Engineer: A phenylalanine sits on the N-terminal loop of this target, an acyl carrier protein from Corynebacterium, in a site otherwise made largely of acid-rich helices. The binder is an antibody Fv, numbered sequentially along each chain.

Target: MDFNDKAASENAVKTGAEGPNVFASVAKILQDVGGISAEDVTPESRFTEDLAVSSLNYIELIVNAEDAFGVRIEDADAKDLTTVQDLIDFINTNKAD

Starting binder: VH: EVQLVQSGAEVKKPGSSVKVSCKASGGSSRLAAISWVRQAPGQGLEWMGVIAPILDSANYAQKFQGRVTITADESTSTAYMELSSLRSEDTAVYYCARVLAKYSLFDYWGQGTLVTVSS VL: NFMLTQPHSVSESPGKTVTISCTRSSGSIGRYAVQWYQQRPGSAPTTVIYENNMRPSGVPDRFSGSIDSSSNSASLTISGLKTEDEADYYCQSFDNSIDHFVFGGGTKLTVL

The predicted pose of the binder on its target:
Amino acid sequence: MDFNDKAASENAVKTGAEGPNVFASVAKILQDVGGISAEDVTPESRFTEDLAVSSLNYIELIVNAEDAFGVRIEDADAKDLTTVQDLIDFINTNKAD
Amino acid sequence: EVQLVQSGAEVKKPGSSVKVSCKASGGSSRLAAISWVRQAPGQGLEWMGVIAPILDSANYAQKFQGRVTITADESTSTAYMELSSLRSEDTAVYYCARVLAKYSLFDYWGQGTLVTVSS
Amino acid sequence: NFMLTQPHSVSESPGKTVTISCTRSSGSIGRYAVQWYQQRPGSAPTTVIYENNMRPSGVPDRFSGSIDSSSNSASLTISGLKTEDEADYYCQSFDNSIDHFVFGGGTKLTVL
Repeated sequence: MDFNDKAASENAVKTGAEGPNVFASVAKILQDVGGISAEDVTPESRFTEDLAVSSLNYIELIVNAEDAFGVRIEDADAKDLTTVQDLIDFINTNKAD
Repeated sequence: EVQLVQSGAEVKKPGSSVKVSCKASGGSSRLAAISWVRQAPGQGLEWMGVIAPILDSANYAQKFQGRVTITADESTSTAYMELSSLRSEDTAVYYCARVLAKYSLFDYWGQGTLVTVSS
Repeated sequence: NFMLTQPHSVSESPGKTVTISCTRSSGSIGRYAVQWYQQRPGSAPTTVIYENNMRPSGVPDRFSGSIDSSSNSASLTISGLKTEDEADYYCQSFDNSIDHFVFGGGTKLTVL
């Protein structure tokens, strides 16, 4: 018995629609998984201290970023991503062209 | 496909502790959250707590606060639940379950571990 | 914390339709998604409905879920009942402000 991962995968699938604007894509993921208004998100925003992202929502953010941008975010890297800009920098450094 | 395999059944005396393991396979465990849910004989499902191993973060239901400790060893993809000061009412099947965070859904469950507390 | 209240048991004949309710004691039922699990004796639970009304692959379309804001409840509806549907059913929700999961008390479905 399997879940309908196809619908979930399509929502998180890396697409050219969000293309070069990684910040906008991250802000949308934060809105979708954490209910955080995109207008409250800045590159300097800290996930825990400024945006109050819960532990589960942070994991979901990482999974959606991996799927959306075709990157692998290892445990050690995920622990070091404190701000929205940290995630953006990681994505830009590691995504496939 | 994710599989969760739990340690075997245990018989414990009141006042002692039990530690149940839950080993995940299938590659998703490194970013997964693992919940523990118990079920006393003939009773319903009762959530105990959750750990997000990547963040070294555990969260517990109020009923179990102070008696339960949930930990994880990322190197072995194994989560643990330890329940102390056991009483007869702690006799239950203990499940681990993976949390699919996108939906806050328990998408894969372990086979369950029967813990019997008898005086 | 909030509670999810289910009837203790329901029964119905094969081929008929049953509805199992799940009423939230405080806060809106629609605020967080409701999941439904089926549990047969001696087995771990399995998902039959997630995100209020979605079916995992392999779950028959005679299983459906819904939300009713006026009664602050969720419902699992099983049409065309089969004897294999005899099981315990649990609703579950989540409070993401404190990362807590809540299960309903469970409903024993008997197919007579």

What is the evidence for each mutation's effect?

Analyst: Both the structures and the outcomes are computed, with binding judged from modelled interfaces and never measured. Each design is compared with the parent sequence, meaning the best one so far.

Engineer: Take heavy-chain L55P and A101M with light-chain S57G. The leucine rests against target S55 and Y58, the alanine against target E60, and the serine shares a backbone hydrogen bond with target D2. What happens?

Analyst: The combination is predicted to impair binding, so the start remains the parent sequence. No reliable pose emerges, though proline could distort CDR-H2 and methionine could crowd the target helix.

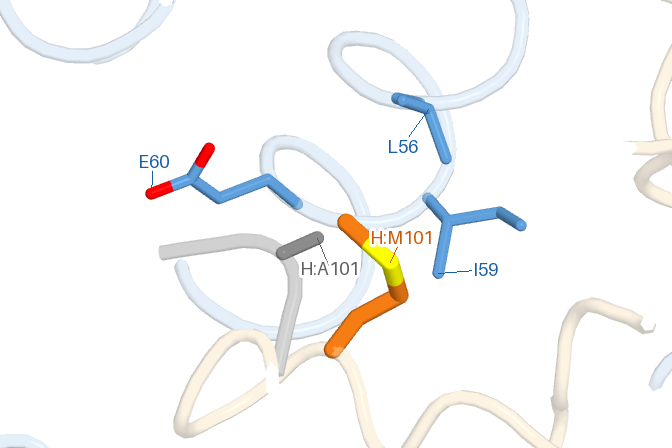
Heavy-chain A101M is shown near target L56, I59 and E60, with the old side chain gray, the new one orange and target residues blue. Dashes in these pictures mark polar contacts in a single prediction; the text counts only contacts that most of the models share.

Engineer: What about heavy-chain Y103F with light-chain P56G? The CDR-H3 tyrosine grazes target A8, and the CDR-L2 proline lies against that phenylalanine, target F3.

Analyst: This design is predicted to bind better and becomes the parent sequence. Neither new residue keeps a lasting contact. Heavy-chain L105 and D107 also lose target F3, and heavy-chain I54 loses target I59, so the contacts do not explain the gain.

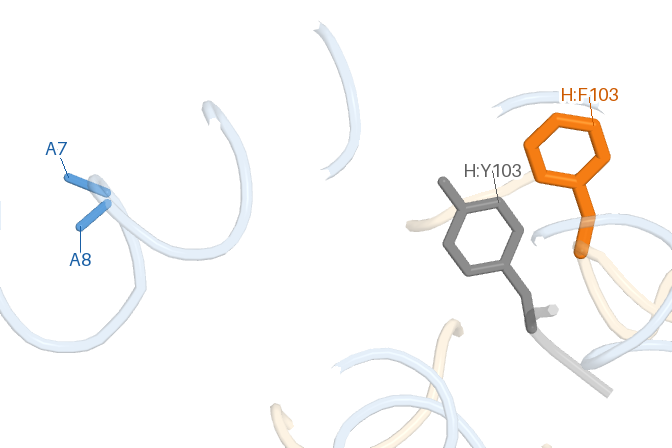
Heavy-chain Y103F appears with target A7 and A8.

Engineer: Now heavy-chain R30W and A52H with light-chain D99I. The CDR-H1 arginine forms a salt bridge with target E66, lies against target R72 and hydrogen-bonds to the target I73 backbone. The alanine brushes target S55 and I59, while the aspartate hydrogen-bonds to target S54, S55 and L56.

Analyst: These are predicted to be strongly deleterious, and the binder cannot be placed with confidence. Two polar anchors are removed and a ring is added where space may be limited, so any of them could be responsible.

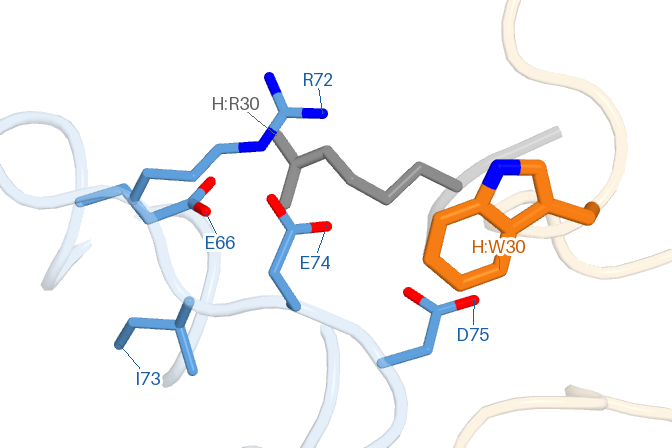
Heavy-chain R30W is laid onto the parent's pose beside target E66, R72, I73, E74 and D75.

Engineer: How do heavy-chain I54W and K102H fare with light-chain F94Y? The CDR-H2 isoleucine touches target D75, the CDR-H3 lysine pairs with target D67, and the CDR-L3 phenylalanine meets target L56.

Analyst: They are expected to hurt badly. Without a trustworthy pose the cause is a guess, but a mostly uncharged histidine would replace the salt bridge poorly, and tryptophan may be too bulky.

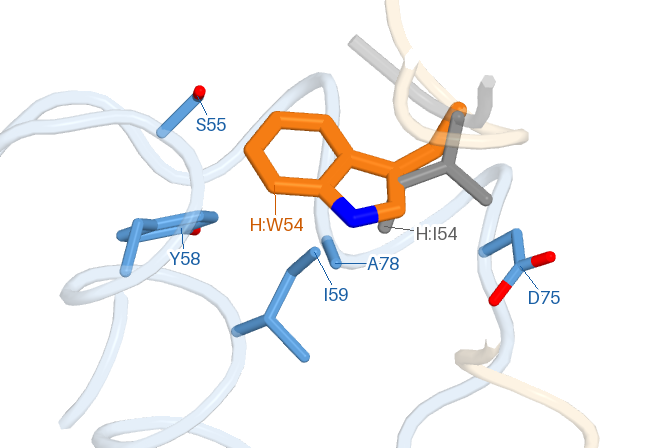
Heavy-chain I54W is shown among target S55, Y58, I59, D75 and A78.

Engineer: And heavy-chain S57D with K102F? The serine hydrogen-bonds to target S55, and the lysine has its bridge to target D67.

Analyst: This pair is predicted to bind far worse, leaving the complex ill defined. It adds a negative charge and removes a positive one, which plausibly suits an acidic surface poorly.

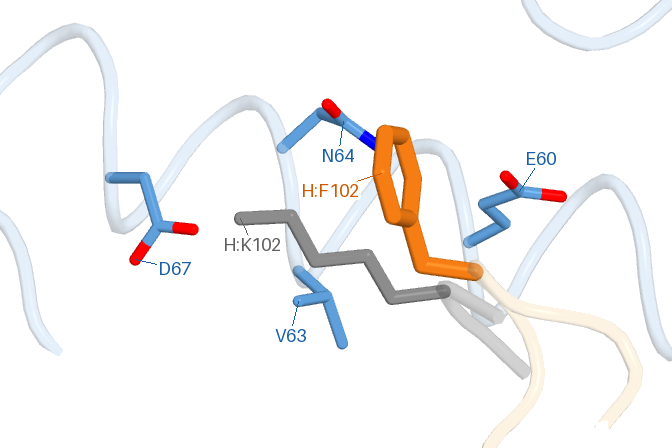
Heavy-chain K102F is overlaid on the parent's pose near target E60, V63, N64 and D67.

Engineer: Consider heavy-chain I54V with light-chain S97I. The isoleucine leans on target D75, and the CDR-L3 serine has no consistent partner.

Analyst: The two are predicted to be harmful. Valine keeps target D75 and adds K79, while the new isoleucine skims target G34 and G35. Heavy-chain S57 loses its hydrogen bond to target S55, which may contribute to the decline.

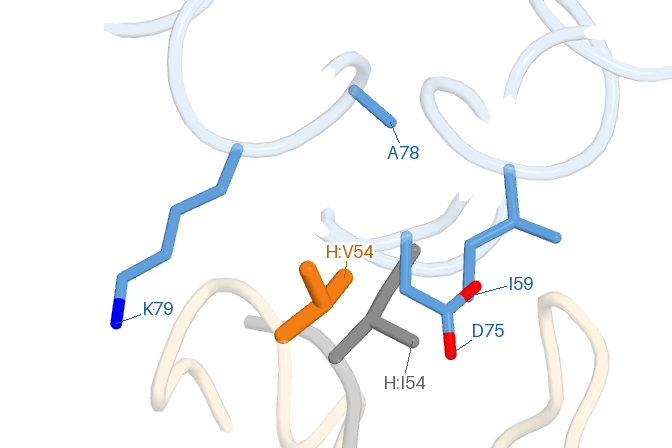
Heavy-chain I54V appears beside target I59, D75, A78 and K79.

Engineer: What of heavy-chain I54N and A101N? The isoleucine still contacts target D75, and the alanine lightly touches target L56, I59 and E60.

Analyst: They are predicted to impair binding severely, and no dependable arrangement results. Asparagine may cost too much to desolvate in places that held nonpolar side chains.

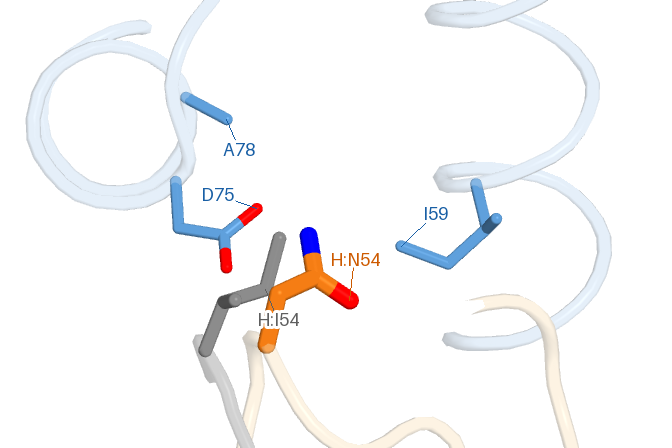
Heavy-chain I54N is drawn with target I59, D75 and A78.

Engineer: Next is heavy-chain L55I with light-chain D99M. The leucine covers target S55 and Y58, and the aspartate hydrogen-bonds to target S54 and the backbone of S55 and L56.

Analyst: That design is predicted to bind much worse, with its placement uncertain. Methionine is unlikely to reproduce those bonds at the start of the helix, and isoleucine's earlier branch may fit differently. Their effects cannot be separated.

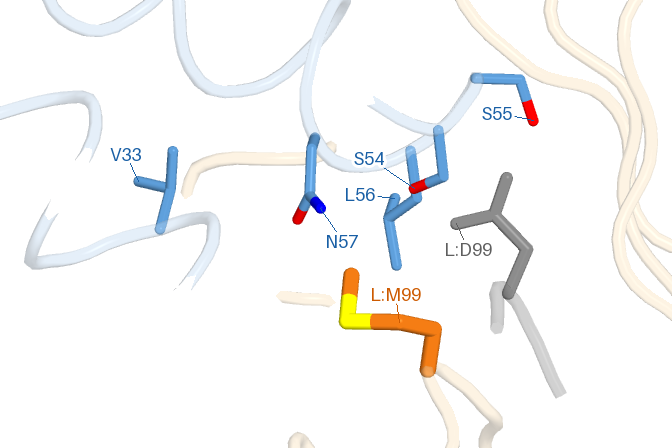
Light-chain D99M is shown near target V33, S54, S55, L56 and N57.

Engineer: How about heavy-chain R30N and V99F with light-chain F101Y? The arginine engages target E66, R72 and I73, the valine has no stable target contact, and the phenylalanine sits on target L56.

Analyst: The set is predicted to be very harmful. There is no credible pose to inspect, although a large ring at heavy-chain position 99 might disturb the base of CDR-H3.

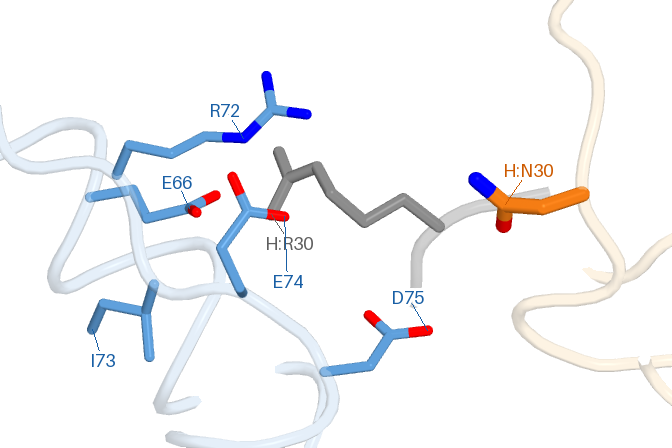
Heavy-chain R30N is placed on the parent's pose by target E66, R72, I73, E74 and D75.

Engineer: Then heavy-chain A52V, V99I and F103Y. The CDR-H2 alanine only just reaches target S55 and I59, and the other two make no regular target contact.

Analyst: Together they are predicted to be beneficial, and all three enter the parent sequence. Valine nestles against target S55, L56 and I59, while heavy-chain A101 gains target I59 and heavy-chain K102 gains target V63. The isoleucine and restored tyrosine have no steady partners. Fuller packing of the helix's nonpolar face is a likely reason, though valine's share is not isolated.

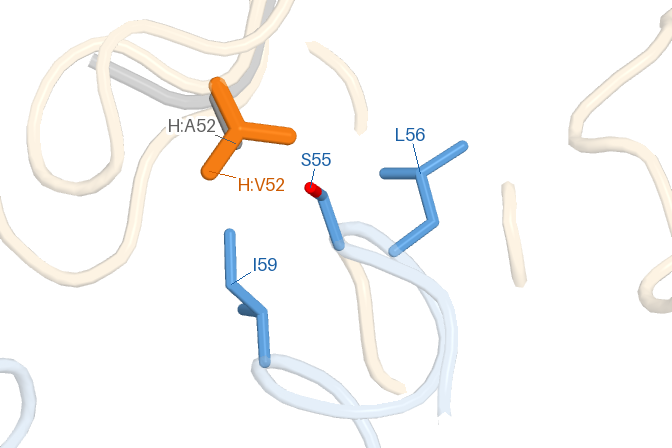
Heavy-chain A52V is shown with target S55, L56 and I59.

Engineer: What do heavy-chain R30H and L31Y do? The arginine now bridges to target E66 and E74, besides contacting R72 and I73. The leucine fits against target I62 and V63, and its backbone bonds to target D75.

Analyst: They are expected to hurt. Histidine hydrogen-bonds to target E66, R72 and I73 without salt bridges. Tyrosine spreads to target I59 and A78, but the backbone bond to target D75 disappears. The broader contact may not repay what is lost.

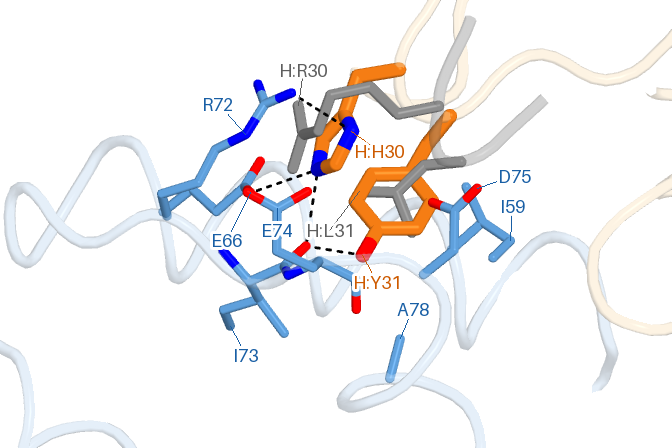
Heavy-chain L31Y and R30H appear with target I59, E66, R72, I73, E74, D75 and A78.

Engineer: And heavy-chain R30K with L31F, starting from those same contacts?

Analyst: This pair is predicted to be deleterious too. Lysine keeps the bridge to target E66 but loses target E74 and I73. Phenylalanine touches target I59, I62, E74, D75 and A78, again without the backbone bond. A ring here may shift CDR-H1 unfavorably, though both designs also replace the arginine.

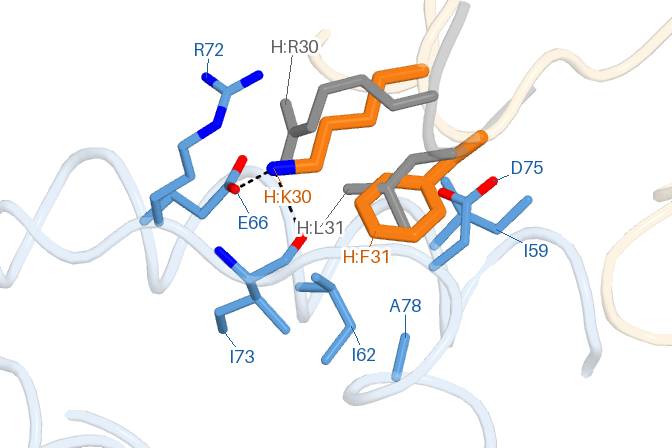
Heavy-chain L31F and R30K are drawn near target I59, I62, E66, R72, I73, D75 and A78.

Engineer: Take heavy-chain S28T with light-chain D99P. The serine grazes target R72, and the aspartate bonds to target S54 and the L56 backbone.

Analyst: The change is predicted to be neutral, so the parent sequence stays. Threonine finds no lasting partner, and proline merely brushes target S54. A new hydrogen bond from heavy-chain S104 to target E60 may offset the lost ones.

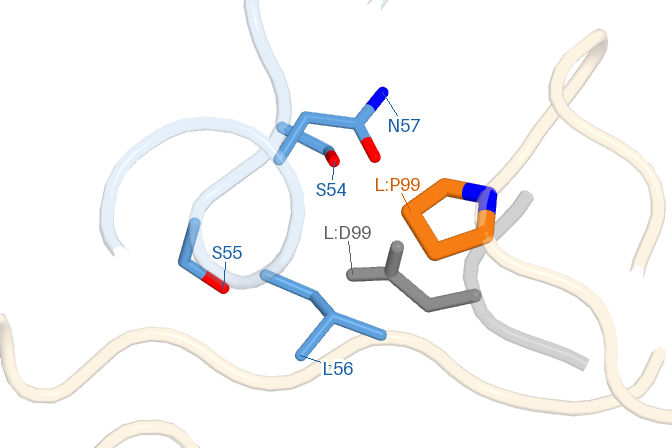
Light-chain D99P is shown beside target S54, S55, L56 and N57.

Engineer: What about heavy-chain R30D and L31I? They replace the arginine at target E66, R72, I73 and E74, and the leucine at target I62, V63 and D75.

Analyst: They are predicted to be harmless, but bring no gain and are not kept. Aspartate makes no stable contact, and isoleucine lies on target I59 and I62. Light-chain N96 trades its bond to target V33 for one to E60, and light-chain F94 leaves target L56. The contacts do not explain why the charge reversal is tolerated, but the arginine appears dispensable here.

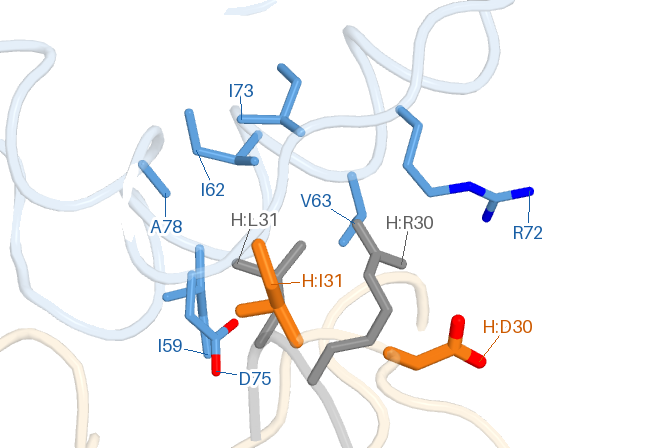
Heavy-chain L31I and R30D appear among target I59, I62, V63, R72, I73, D75 and A78.

Engineer: Now heavy-chain R30N, V52A and A101G. The arginine has the same partners, the valine covers target S55, L56 and I59, and the alanine also meets target I59.

Analyst: This design is predicted to bind far worse, and its docking is unresolved. Shrinking both side chains around target I59 probably leaves a gap, and glycine may loosen CDR-H3.

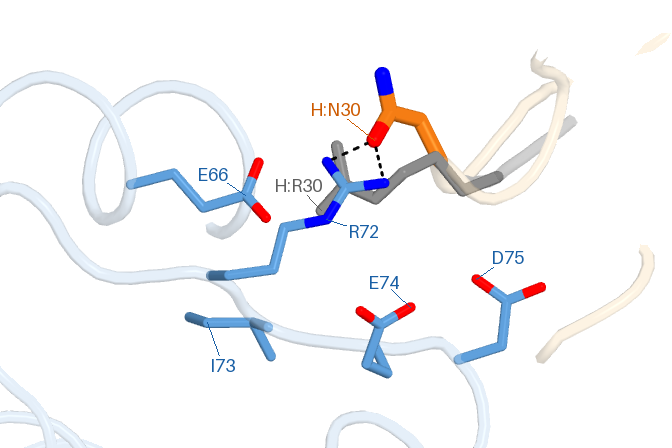
Heavy-chain R30N is shown with target E66, R72, I73, E74 and D75.

Engineer: How do heavy-chain A101S and K102A do with light-chain R31S? The alanine touches target I59, the lysine lies along target V63 and bridges to D67, and the arginine has no fixed partner.

Analyst: They are expected to hurt greatly, and the model offers no convincing pose. Removing two positive charges near an acidic target, one of them in a salt bridge, is a plausible cause.

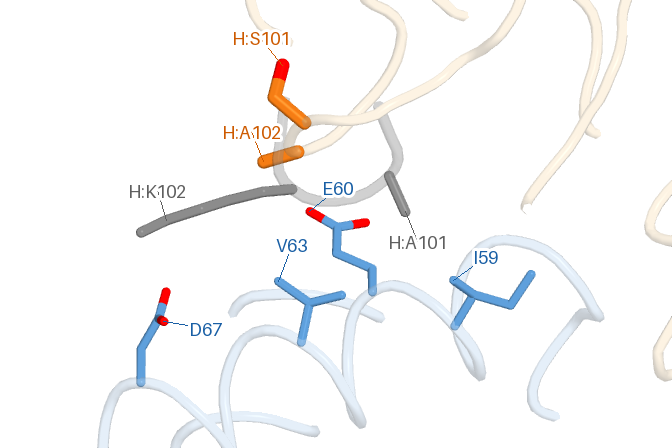
Heavy-chain K102A and A101S are laid onto the parent's pose near target I59, E60, V63 and D67.

Engineer: And light-chain Y32R with G56P? Neither the CDR-L1 tyrosine nor the CDR-L2 glycine holds a steady target contact.

Analyst: The pair is predicted to improve binding and is carried forward. The pose shifts, with arginine forming a salt bridge to target E60 and a hydrogen bond to the target V33 backbone, and the restored proline resting on target M1 and F3. Heavy-chain I54, L100 and K102 gain packing against target K79, F3 and D67 respectively, while light-chain D99 slips off target L56. Charge pairing and better coverage of the N-terminal loop may both contribute.

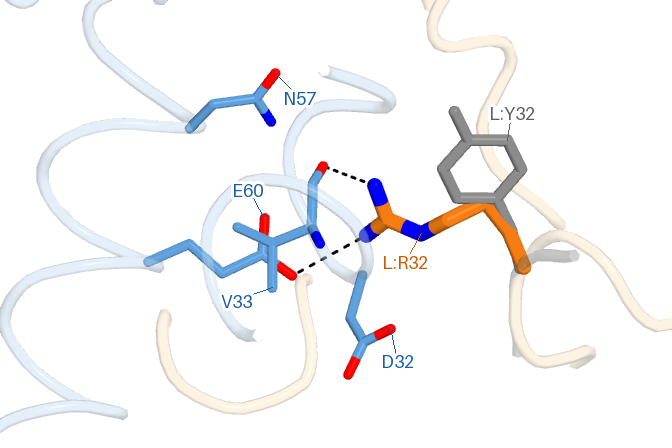
Light-chain Y32R is shown near target D32, V33, N57 and E60, with the old binder laid onto the new pose.

Engineer: Which design ranks highest overall?

Analyst: That one, which is predicted to bind far better than the start and has a confidently modelled interface. Its net mutations are heavy-chain A52V and V99I and light-chain Y32R, since heavy-chain Y103F and light-chain P56G are both reversed.

Final binder: VH: EVQLVQSGAEVKKPGSSVKVSCKASGGSSRLAAISWVRQAPGQGLEWMGVIVPILDSANYAQKFQGRVTITADESTSTAYMELSSLRSEDTAVYYCARILAKYSLFDYWGQGTLVTVSS VL: NFMLTQPHSVSESPGKTVTISCTRSSGSIGRRAVQWYQQRPGSAPTTVIYENNMRPSGVPDRFSGSIDSSSNSASLTISGLKTEDEADYYCQSFDNSIDHFVFGGGTKLTVL

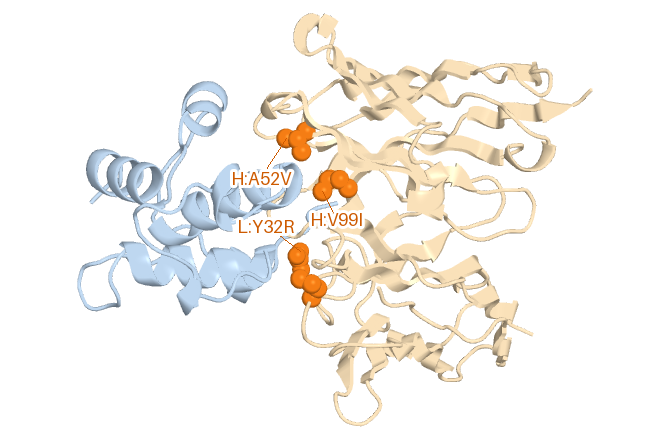
The whole final complex shows the target in pale blue and the binder in pale orange, with side chains that differ from the start as orange spheres.

Engineer: So what does this target want from a binder?

Analyst: The predictions favor compact nonpolar side chains along the helix carrying target L56, I59, I62 and V63. Heavy-chain L31, V52 and A101 supply them, with light-chain F94 and F101 covering target L56. Beside them, heavy-chain I54 and L55 provide aliphatic packing, and heavy-chain S57 hydrogen-bonds to target S55.

They also favor positive charges facing that helix's acids: heavy-chain K102 at target D67 and light-chain R32 at target E60. Target F3 sits in a largely nonpolar cradle of heavy-chain L100, L105 and D107 and light-chain T47, Y50 and P56.

Designs that replace heavy-chain I54, L55, A101 or K102, or put an aromatic ring at heavy-chain position 31, are all predicted to bind worse. Heavy-chain R30 and light-chain D99 can each be replaced in at least one setting, despite their polar contacts. Because every design combines mutations, these preferences are inferences from the overall pattern.